# Fitting a nanobody to a cupin domain

The starting design was a 123-residue nanobody that found no well-defined position on its target, a cupin type-2 domain-containing protein. All structures and outcomes described here were computed, and none was measured in an experiment.

Target sequence: MVRPGDAFAGKQGLDYFEGIATETVGSTGICMHLVTMPPGARAKAHLHETHETAIYVLSGEAHTWFGERLEEHVITRAGDMLYIPPGVPHLPANLSDAPCTAVIARTDPKGNESVLLLPELDGLVPS

Starting nanobody: QVQLQESGGGLVQAGGSLRLSCAASGQTSGIFAMGWFRQAPGKEREFVALIQWDGGRTYYADSVQGRFTISRDNAETTVYLQMNSLKPEDTAVYYCAAELDVLFGIPLDNGYWGQGTQVTVSS

Structure prediction before any mutation:
Amino acid sequence: MVRPGDAFAGKQGLDYFEGIATETVGSTGICMHLVTMPPGARAKAHLHETHETAIYVLSGEAHTWFGERLEEHVITRAGDMLYIPPGVPHLPANLSDAPCTAVIARTDPKGNESVLLLPELDGLVPS
Amino acid sequence: QVQLQESGGGLVQAGGSLRLSCAASGQTSGIFAMGWFRQAPGKEREFVALIQWDGGRTYYADSVQGRFTISRDNAETTVYLQMNSLKPEDTAVYYCAAELDVLFGIPLDNGYWGQGTQVTVSS
């Protein structure tokens, strides 16, 4: 059992808790973390080459553009679940004025995760 | 916190070459990627080239593909942009950028920028 301790600050203004990973519980196939995206936070376009991602939104809302040219778009709110397959380009953002907190699980058991940046896609979603 | 310092800008004739450098200092262990953007007068800042630290993957804007080469110094946190076959359209202020380490697959768009270096290509 892993319980969040005192407040912690993530890199680049992203708050997180490293919950389930090889480094915390010796997991061999999965990780699970808590992440808070502050208001106005926008990610760069990226994908995960070999890992599946599952997201459960605890509070707030997030926008995710996805697809080979970020042509698809969904909004997730508290209670919603999102599945992101390996190899799918995506760009998440919190366009609201409130924090968005979510559980993120991935088929990468380590606490740090591989990301392939897709810089030519960043301009396809207006800031 | 990270500080970026560009160098190597200047005036060059069309068809010529320049090499830009960007040295990072401060808390550089968290850098995930470094690259170059440029801004011509009256235009929006645009992507030029990027290199990821993990695996050394490189990316180029279509307008510079085959003419520009991004590279890194393995011993220093420094990136270079070799610009060959320069055109008047390449005239811009070139900005170095550093993207911070990515946690949980969320590479936020809030990295660091240099002050910029002017590149002027005369016809």
């Amino acid at each position: 059992m892993v319980r969040p301790g005192d407040a912690f600050a993530g890199k680049q203004g992203l708050d997180y808790f490293e919950g389930i990973a090889t480094e915390t519980v010796g997991s061999t196939g999965i990780c699970m973390h808590l992440v808070t995206m502050p208001p106005g936070a926008r990610a760069k376009a990226h994908l995960h080459e070999t890992h599946e991602t599952a997201i459960y939104v605890l509070s707030g809302e997030a926008h995710t553009w996805f697809g080979e040219r970020l042509e698809e778009h969904v909004i997730t709110r508290a209670g919603d679940m999102l599945y992101i397959p390996p190899g799918v380009p995506h760009l998440p953002a919190n366009l609201s004025d409130a924090p968005c907190t979510a559980v993120i699980a991935r088929t990468d058991p380590k606490g740090n995760e591989s990301v392939l940046l897709l810089p030519e896609l960043d301009g396809l979603v207006p800031s | 916190q990270v500080q970026l310092q560009e160098s190597g800008g200047g005036l060059v004739q069309a068809g010529g070459s320049l090499r830009l450098s960007c040295a990072a200092s401060g808390q550089t262990s968290g850098i995930f990627a470094m690259g170059w953007f440029r801004q011509a007068p009256g235009k929006e800042r645009e992507f030029v080239a990027l290199i990821q630290w993990d695996g050394g993957r490189t990316y180029y804007a279509d307008s510079v593909q085959g003419r520009f080469t991004i590279s890194r110094d393995n011993a220093e946190t420094t990136v270079y942009l070799q610009m060959n076959s320069l055109k008047p359209e390449d005239t811009a202020v070139y900005y170095c950028a550093a993207e911070l380490d990515v946690l949980f697959g969320i590479p936020l768009d809030n990295g660091y920028w240099g002050q910029g270096t002017q590149v002027t290509v005369s016809s």

Residues are numbered sequentially along each chain, not by an antibody scheme. Every swap was made in the nanobody.

## 1. D109→W

Following D109→W in CDR3, the complex was predicted to be about equally stable. Neither the aspartate nor the bulky tryptophan version docked reliably, so no contacts could be compared. The starting design remained the running best.

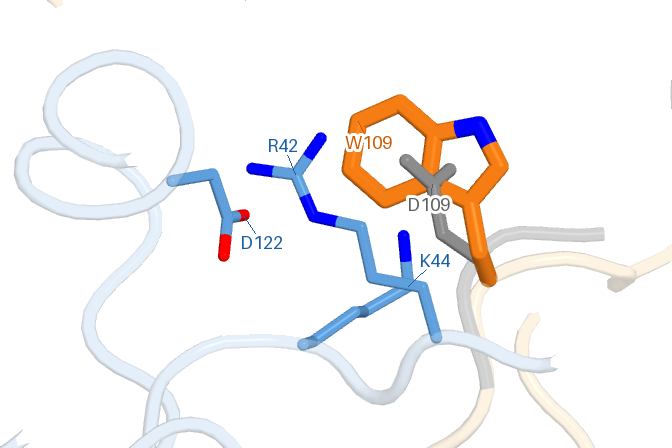
D109→W is shown near target R42, K44 and D122, with the old side chain gray, the new one orange and target residues blue. In every panel, a dashed line is a polar contact in that particular model; a bond that most other predictions lack is treated as absent in the text.

## 2. R57→E

The R57→E variant's modelled engagement with the target faded. This swap reversed a charge in CDR2, but without a settled pose the cause was unclear. Arginine stayed.

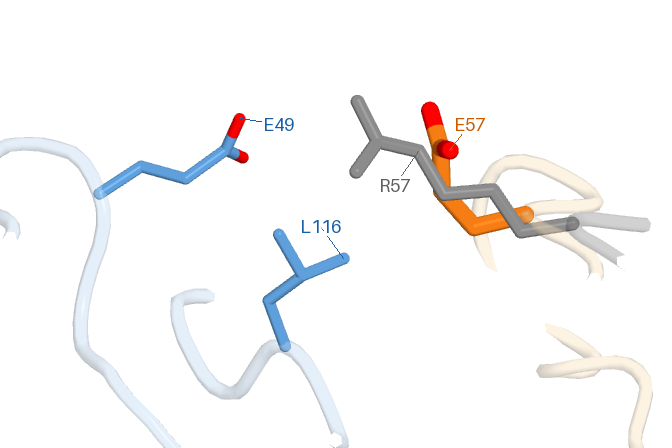
R57→E is shown beside target E49 and L116.

## 3. Q52→Y and G111→Y

The computed verdict on Q52→Y with G111→Y was improved binding. The nanobody now took up a definite position. In CDR2, Y52 lay against target L116 and hydrogen-bonded to the backbone of target L117, while Y111 in CDR3 rested on target K44.

Tyrosine offers both a broad ring and a polar tip, which plausibly suited these target loops. Both swaps were carried forward, their separate shares unknown.

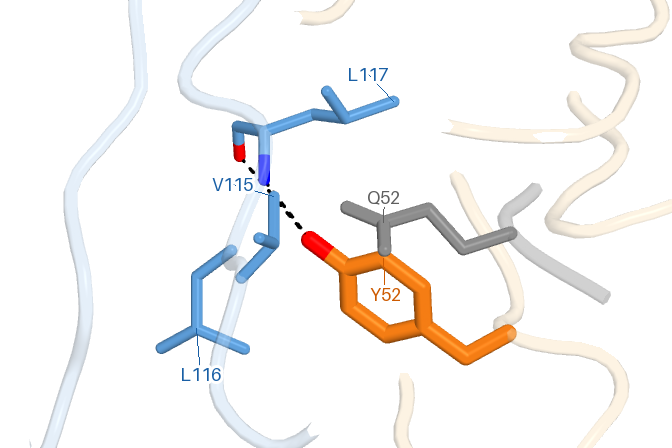
Q52→Y is shown with target V115, L116 and L117.

## 4. F32→W and L100→H

With F32→W and L100→H, predicted affinity decreased. F32 in CDR1 had covered target V115 and L117, whereas L100 in CDR3 had only grazed target Q12. The variant lost its defined pose, perhaps because of the larger ring or the more polar histidine, and was dropped.

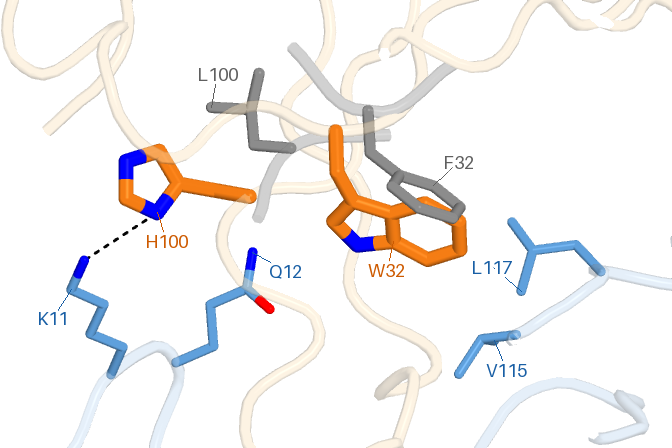
F32→W and L100→H are shown with target K11, Q12, V115 and L117.

## 5. E99→G

The E99→G change hurt predicted binding severely. This CDR3 glutamate had formed a salt bridge with target K44 and leaned on target L117, and with glycine no dependable pose remained. Removing the side chain probably cost packing and loosened the loop, so E99 was retained.

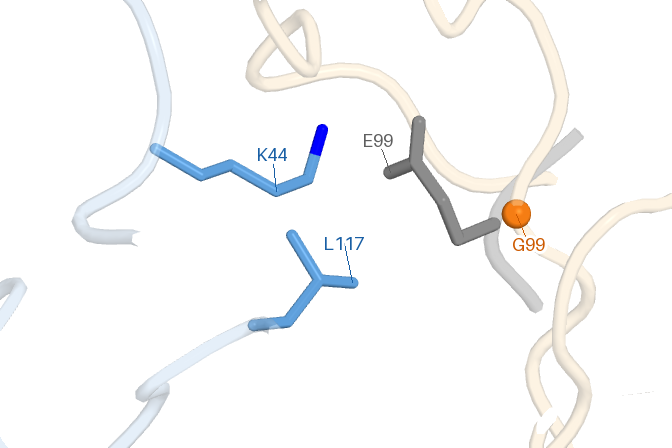
E99→G is shown beside target K44 and L117.

## 6. F32→R, F104→H and G105→Q

When F32→R, F104→H and G105→Q were introduced into the running best, modelled binding was greatly weakened. In CDR3, F104 had pressed against target Y16, E18 and H33, and the backbone of G105 had hydrogen-bonded to target H46 and G111.

The variant no longer docked convincingly and was discarded. Placing a charge where F32 had met the target's nonpolar V115 and L117 may have contributed, as may either CDR3 swap.

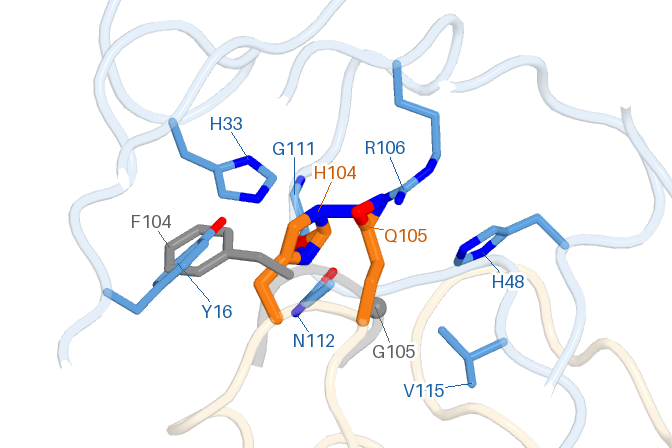
F104→H and G105→Q are shown among target Y16, H33, R106, G111 and N112.

## 7. R57→Y, Y59→F and Y111→S

Following R57→Y, Y59→F and Y111→S, the computed complex was far less stable. R57 had paired with target E49, Y59 in CDR2 had touched target L116, and Y111 had met target K44. The swaps removed a charge, a hydroxyl and a ring at once, and the pose became uncertain. None could be singled out, and none was kept.

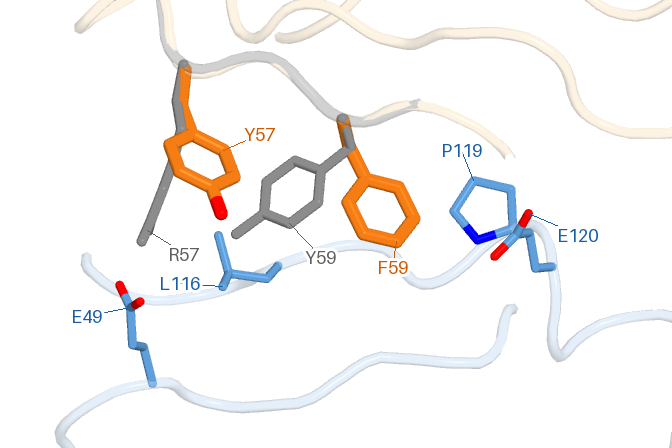
R57→Y and Y59→F are overlaid on the earlier design's pose, near target E49, L116, P119 and E120.

## 8. Y59→R, L103→I and F104→M

With Y59→R, L103→I and F104→M, predicted engagement intensified. Position 59 exchanged contact with target L116 for a salt bridge to E120 in a target helix. I103 kept the leucine's contact with target Y16 and also reached K11 and L14. M104 preserved the phenylalanine's contacts, including a backbone hydrogen bond to target R106, and added target V35.

Charge pairing and a closer fit of aliphatic side chains against the target's strands may both have helped. This became the running best.

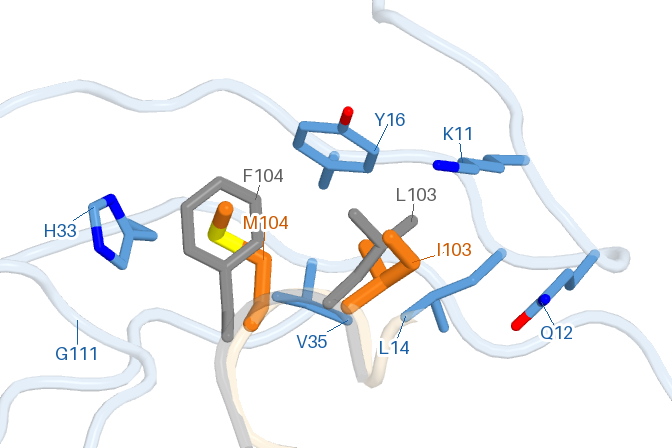
F104→M and L103→I are shown with target K11, L14, Y16, H33 and V35.

## 9. Y52→T, L100→M, I103→R and Y111→N

The verdict on Y52→T, L100→M, I103→R and Y111→N was reduced predicted binding. T52 lost the tyrosine's hold on target L116 and L117, and M100 found no lasting partner. R103 gained a salt bridge to target E18 but left K11 and L14, while N111 hydrogen-bonded to target K44 instead of packing against it. The new polar links apparently did not repay the lost packing, and the set was rejected.

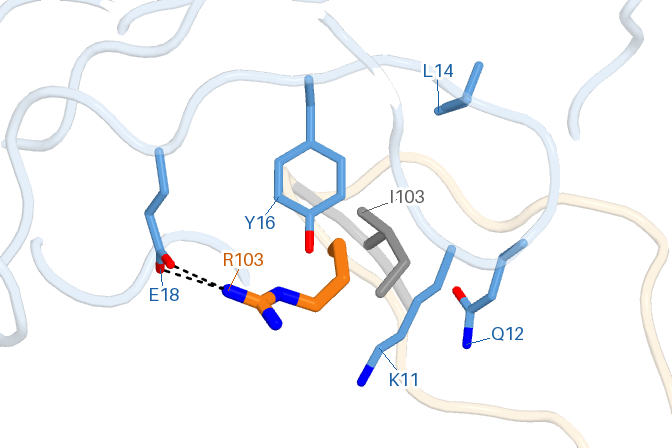
I103→R is shown with target K11, Q12, L14, Y16 and E18.

## 10. D54→K and L108→I

With D54→K and L108→I, computed affinity was roughly maintained. In CDR2, K54 formed a salt bridge with target E113, where aspartate had made no consistent contact. In CDR3, I108 stayed on target L14 and gained A41, R42 and A43, but gave up target G13 and a backbone hydrogen bond to target K44. Gains and losses may have cancelled, and the running best stood.

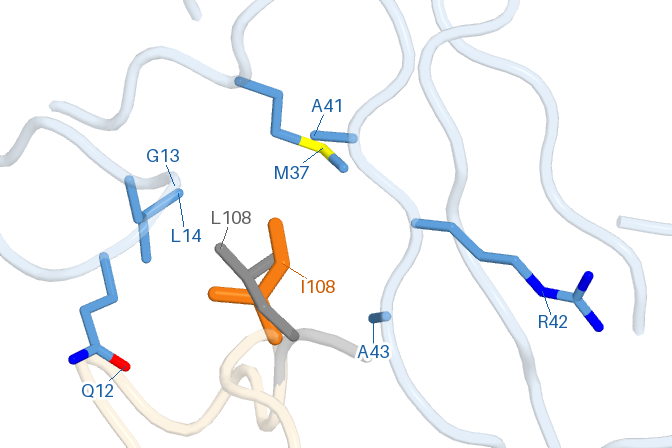
L108→I is shown among target G13, L14, A41, R42 and A43.

## 11. Y52→W, I103→F, G105→K and D109→N

The combination of Y52→W, I103→F, G105→K and D109→N hurt modelled binding. W52 still covered target L116 and L117, but F103 retained only target Y16, and N109 lost the aspartate's salt bridge and backbone bond to target R42. K105 reached target Y16 and H33 while the nanobody's M104 withdrew from target H33 and V35, which suggested crowding. These swaps were set aside.

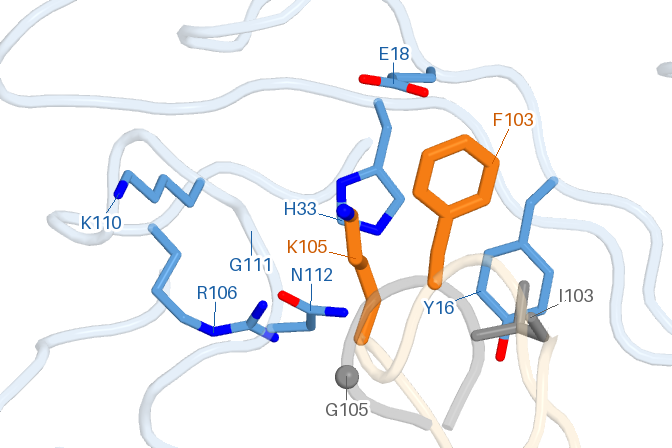
G105→K and I103→F are shown near target Y16, H33, R106 and G111.

## 12. F32→Y

When F32→Y was introduced into the running best, predicted binding was left essentially unchanged. Tyrosine kept the contacts with target V115 and L117, touched S114 and hydrogen-bonded to the V115 backbone. Elsewhere, the nanobody's N110 lost its bond to target Q12, possibly offsetting the gain. The swap was not adopted at this step.

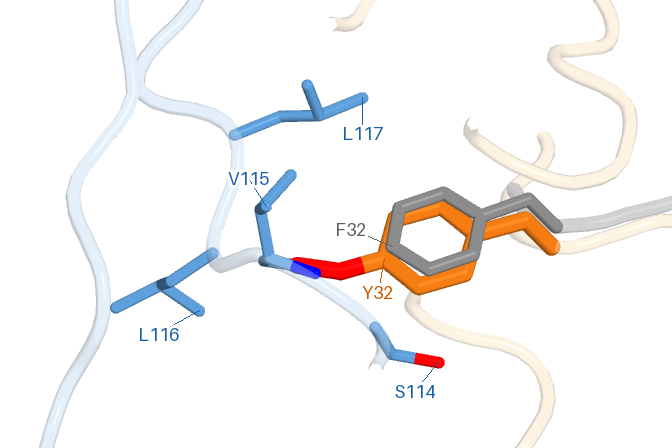
F32→Y is shown along target S114, V115, L116 and L117.

## 13. F32→Y, D54→K, E99→Y and L108→I

Following F32→Y, D54→K, E99→Y and L108→I, the complex was predicted to be more stable. Y99 gave up the salt bridge to target K44 but stayed against target L117. Y32 bonded to the backbone of target V115, I108 met target Q12, L14 and A43, and K54 had no persistent partner.

The other swaps had been neutral earlier, which hinted at a role for Y99, but it was never tested alone and the contacts did not clearly explain the gain. All four were carried forward.

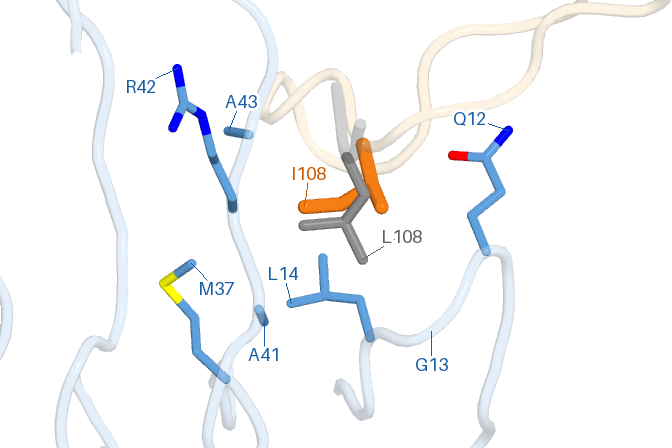
L108→I is shown with target Q12, L14, R42 and A43.

## 14. I108→Q

The I108→Q variant's computed engagement faded. Glutamine touched the same target residues as isoleucine: Q12, L14 and A43. The difference probably lay in chemistry, since an amide sheds water with little compensation against leucine and alanine. Isoleucine stayed.

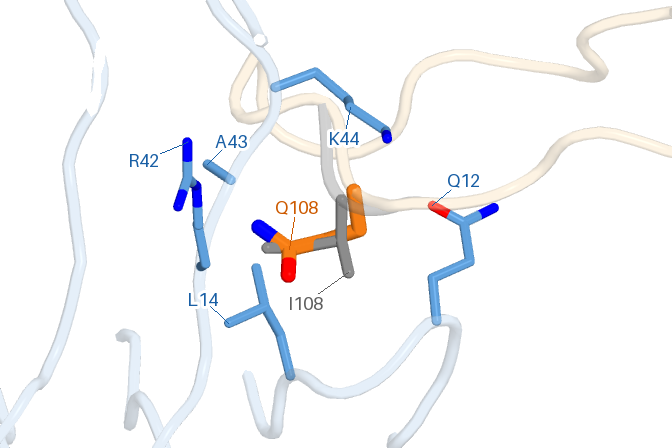
I108→Q is shown beside target Q12, L14, R42, A43 and K44.

## 15. D109→G

The modelled verdict on D109→G was improved binding. Aspartate had by now formed a salt bridge with target K44, whereas glycine made a backbone hydrogen bond to target Q12. Among other shifts, the nanobody's K54 paired with target E113 and its framework residue F37 reached target P119. Glycine's conformational freedom may have let CDR3 settle more comfortably, and the swap was kept.

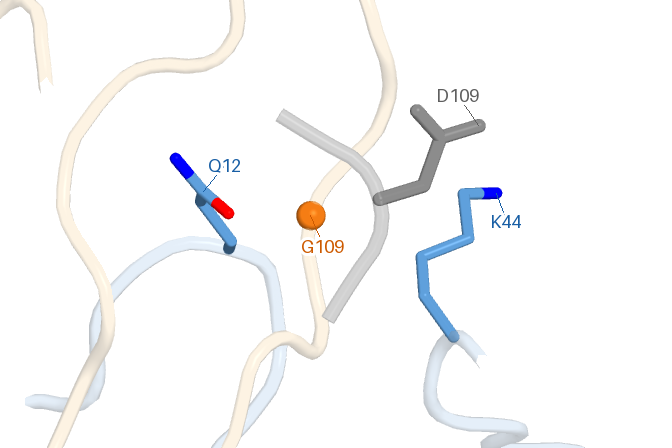
D109→G is shown with target Q12 and K44.

## 16. G55→T, Y99→E, I103→P and G109→D

With G55→T, Y99→E, I103→P and G109→D, predicted affinity decreased sharply. T55, like the glycine before it, made no stable contact. E99 and D109 formed salt bridges with target K44 and K11 respectively, but position 109 lost its bond to target Q12, and P103 let go of target Q12 and L14. Undoing the favorable glycine and stiffening CDR3 with proline were both plausible causes. The running best was retained.

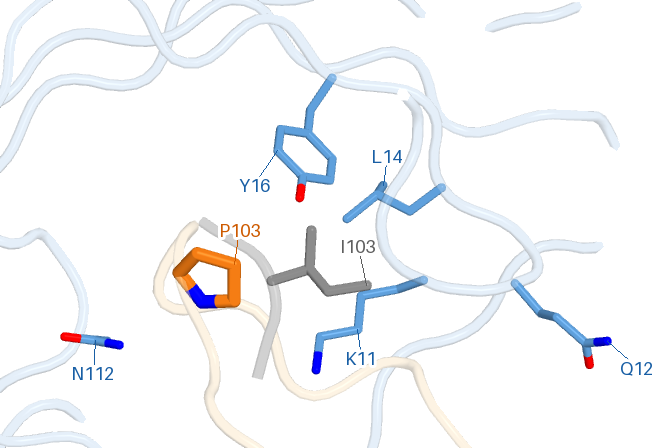
I103→P is shown among target K11, Q12, L14, Y16 and N112.

## The resulting design

The best design overall came from step 15. It carried F32→Y, Q52→Y, D54→K, Y59→R, E99→Y, L103→I, F104→M, L108→I, D109→G and G111→Y. It had a well-defined modelled interface and was predicted to bind far better than the start.

Final nanobody: QVQLQESGGGLVQAGGSLRLSCAASGQTSGIYAMGWFRQAPGKEREFVALIYWKGGRTRYADSVQGRFTISRDNAETTVYLQMNSLKPEDTAVYYCAAYLDVIMGIPIGNYYWGQGTQVTVSS

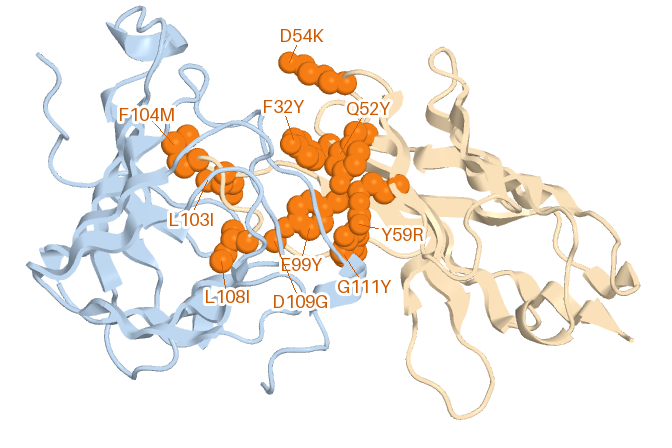
The whole final complex is shown with the target pale blue, the nanobody pale orange and side chains that differ from the start as orange spheres.

## What this target wants from a binder

The predictions favored a largely nonpolar stretch of CDR3, with I103, M104, I106 and I108 covering the surface around target L14, Y16, V35 and A43. Glycines at nanobody positions 105 and 109 supplied backbone hydrogen bonds. Tyrosines at 32 and 52 packed against the target's V115–L117 loop and bonded to its backbone, while those at 99 and 111 lay against target K44. In CDR2, the positive side chains K54, R57 and R59 matched target E113, E49 and E120, although several of these choices were tested only in groups.

Single swaps argued against an acid at nanobody position 57, glycine at 99 and a polar amide at 108. Grouped swaps cautioned, less directly, against shrinking the rings at 52 and 111, enlarging G105 or replacing I103. An added salt bridge was no guarantee of better predicted binding, particularly when packing was lost alongside it.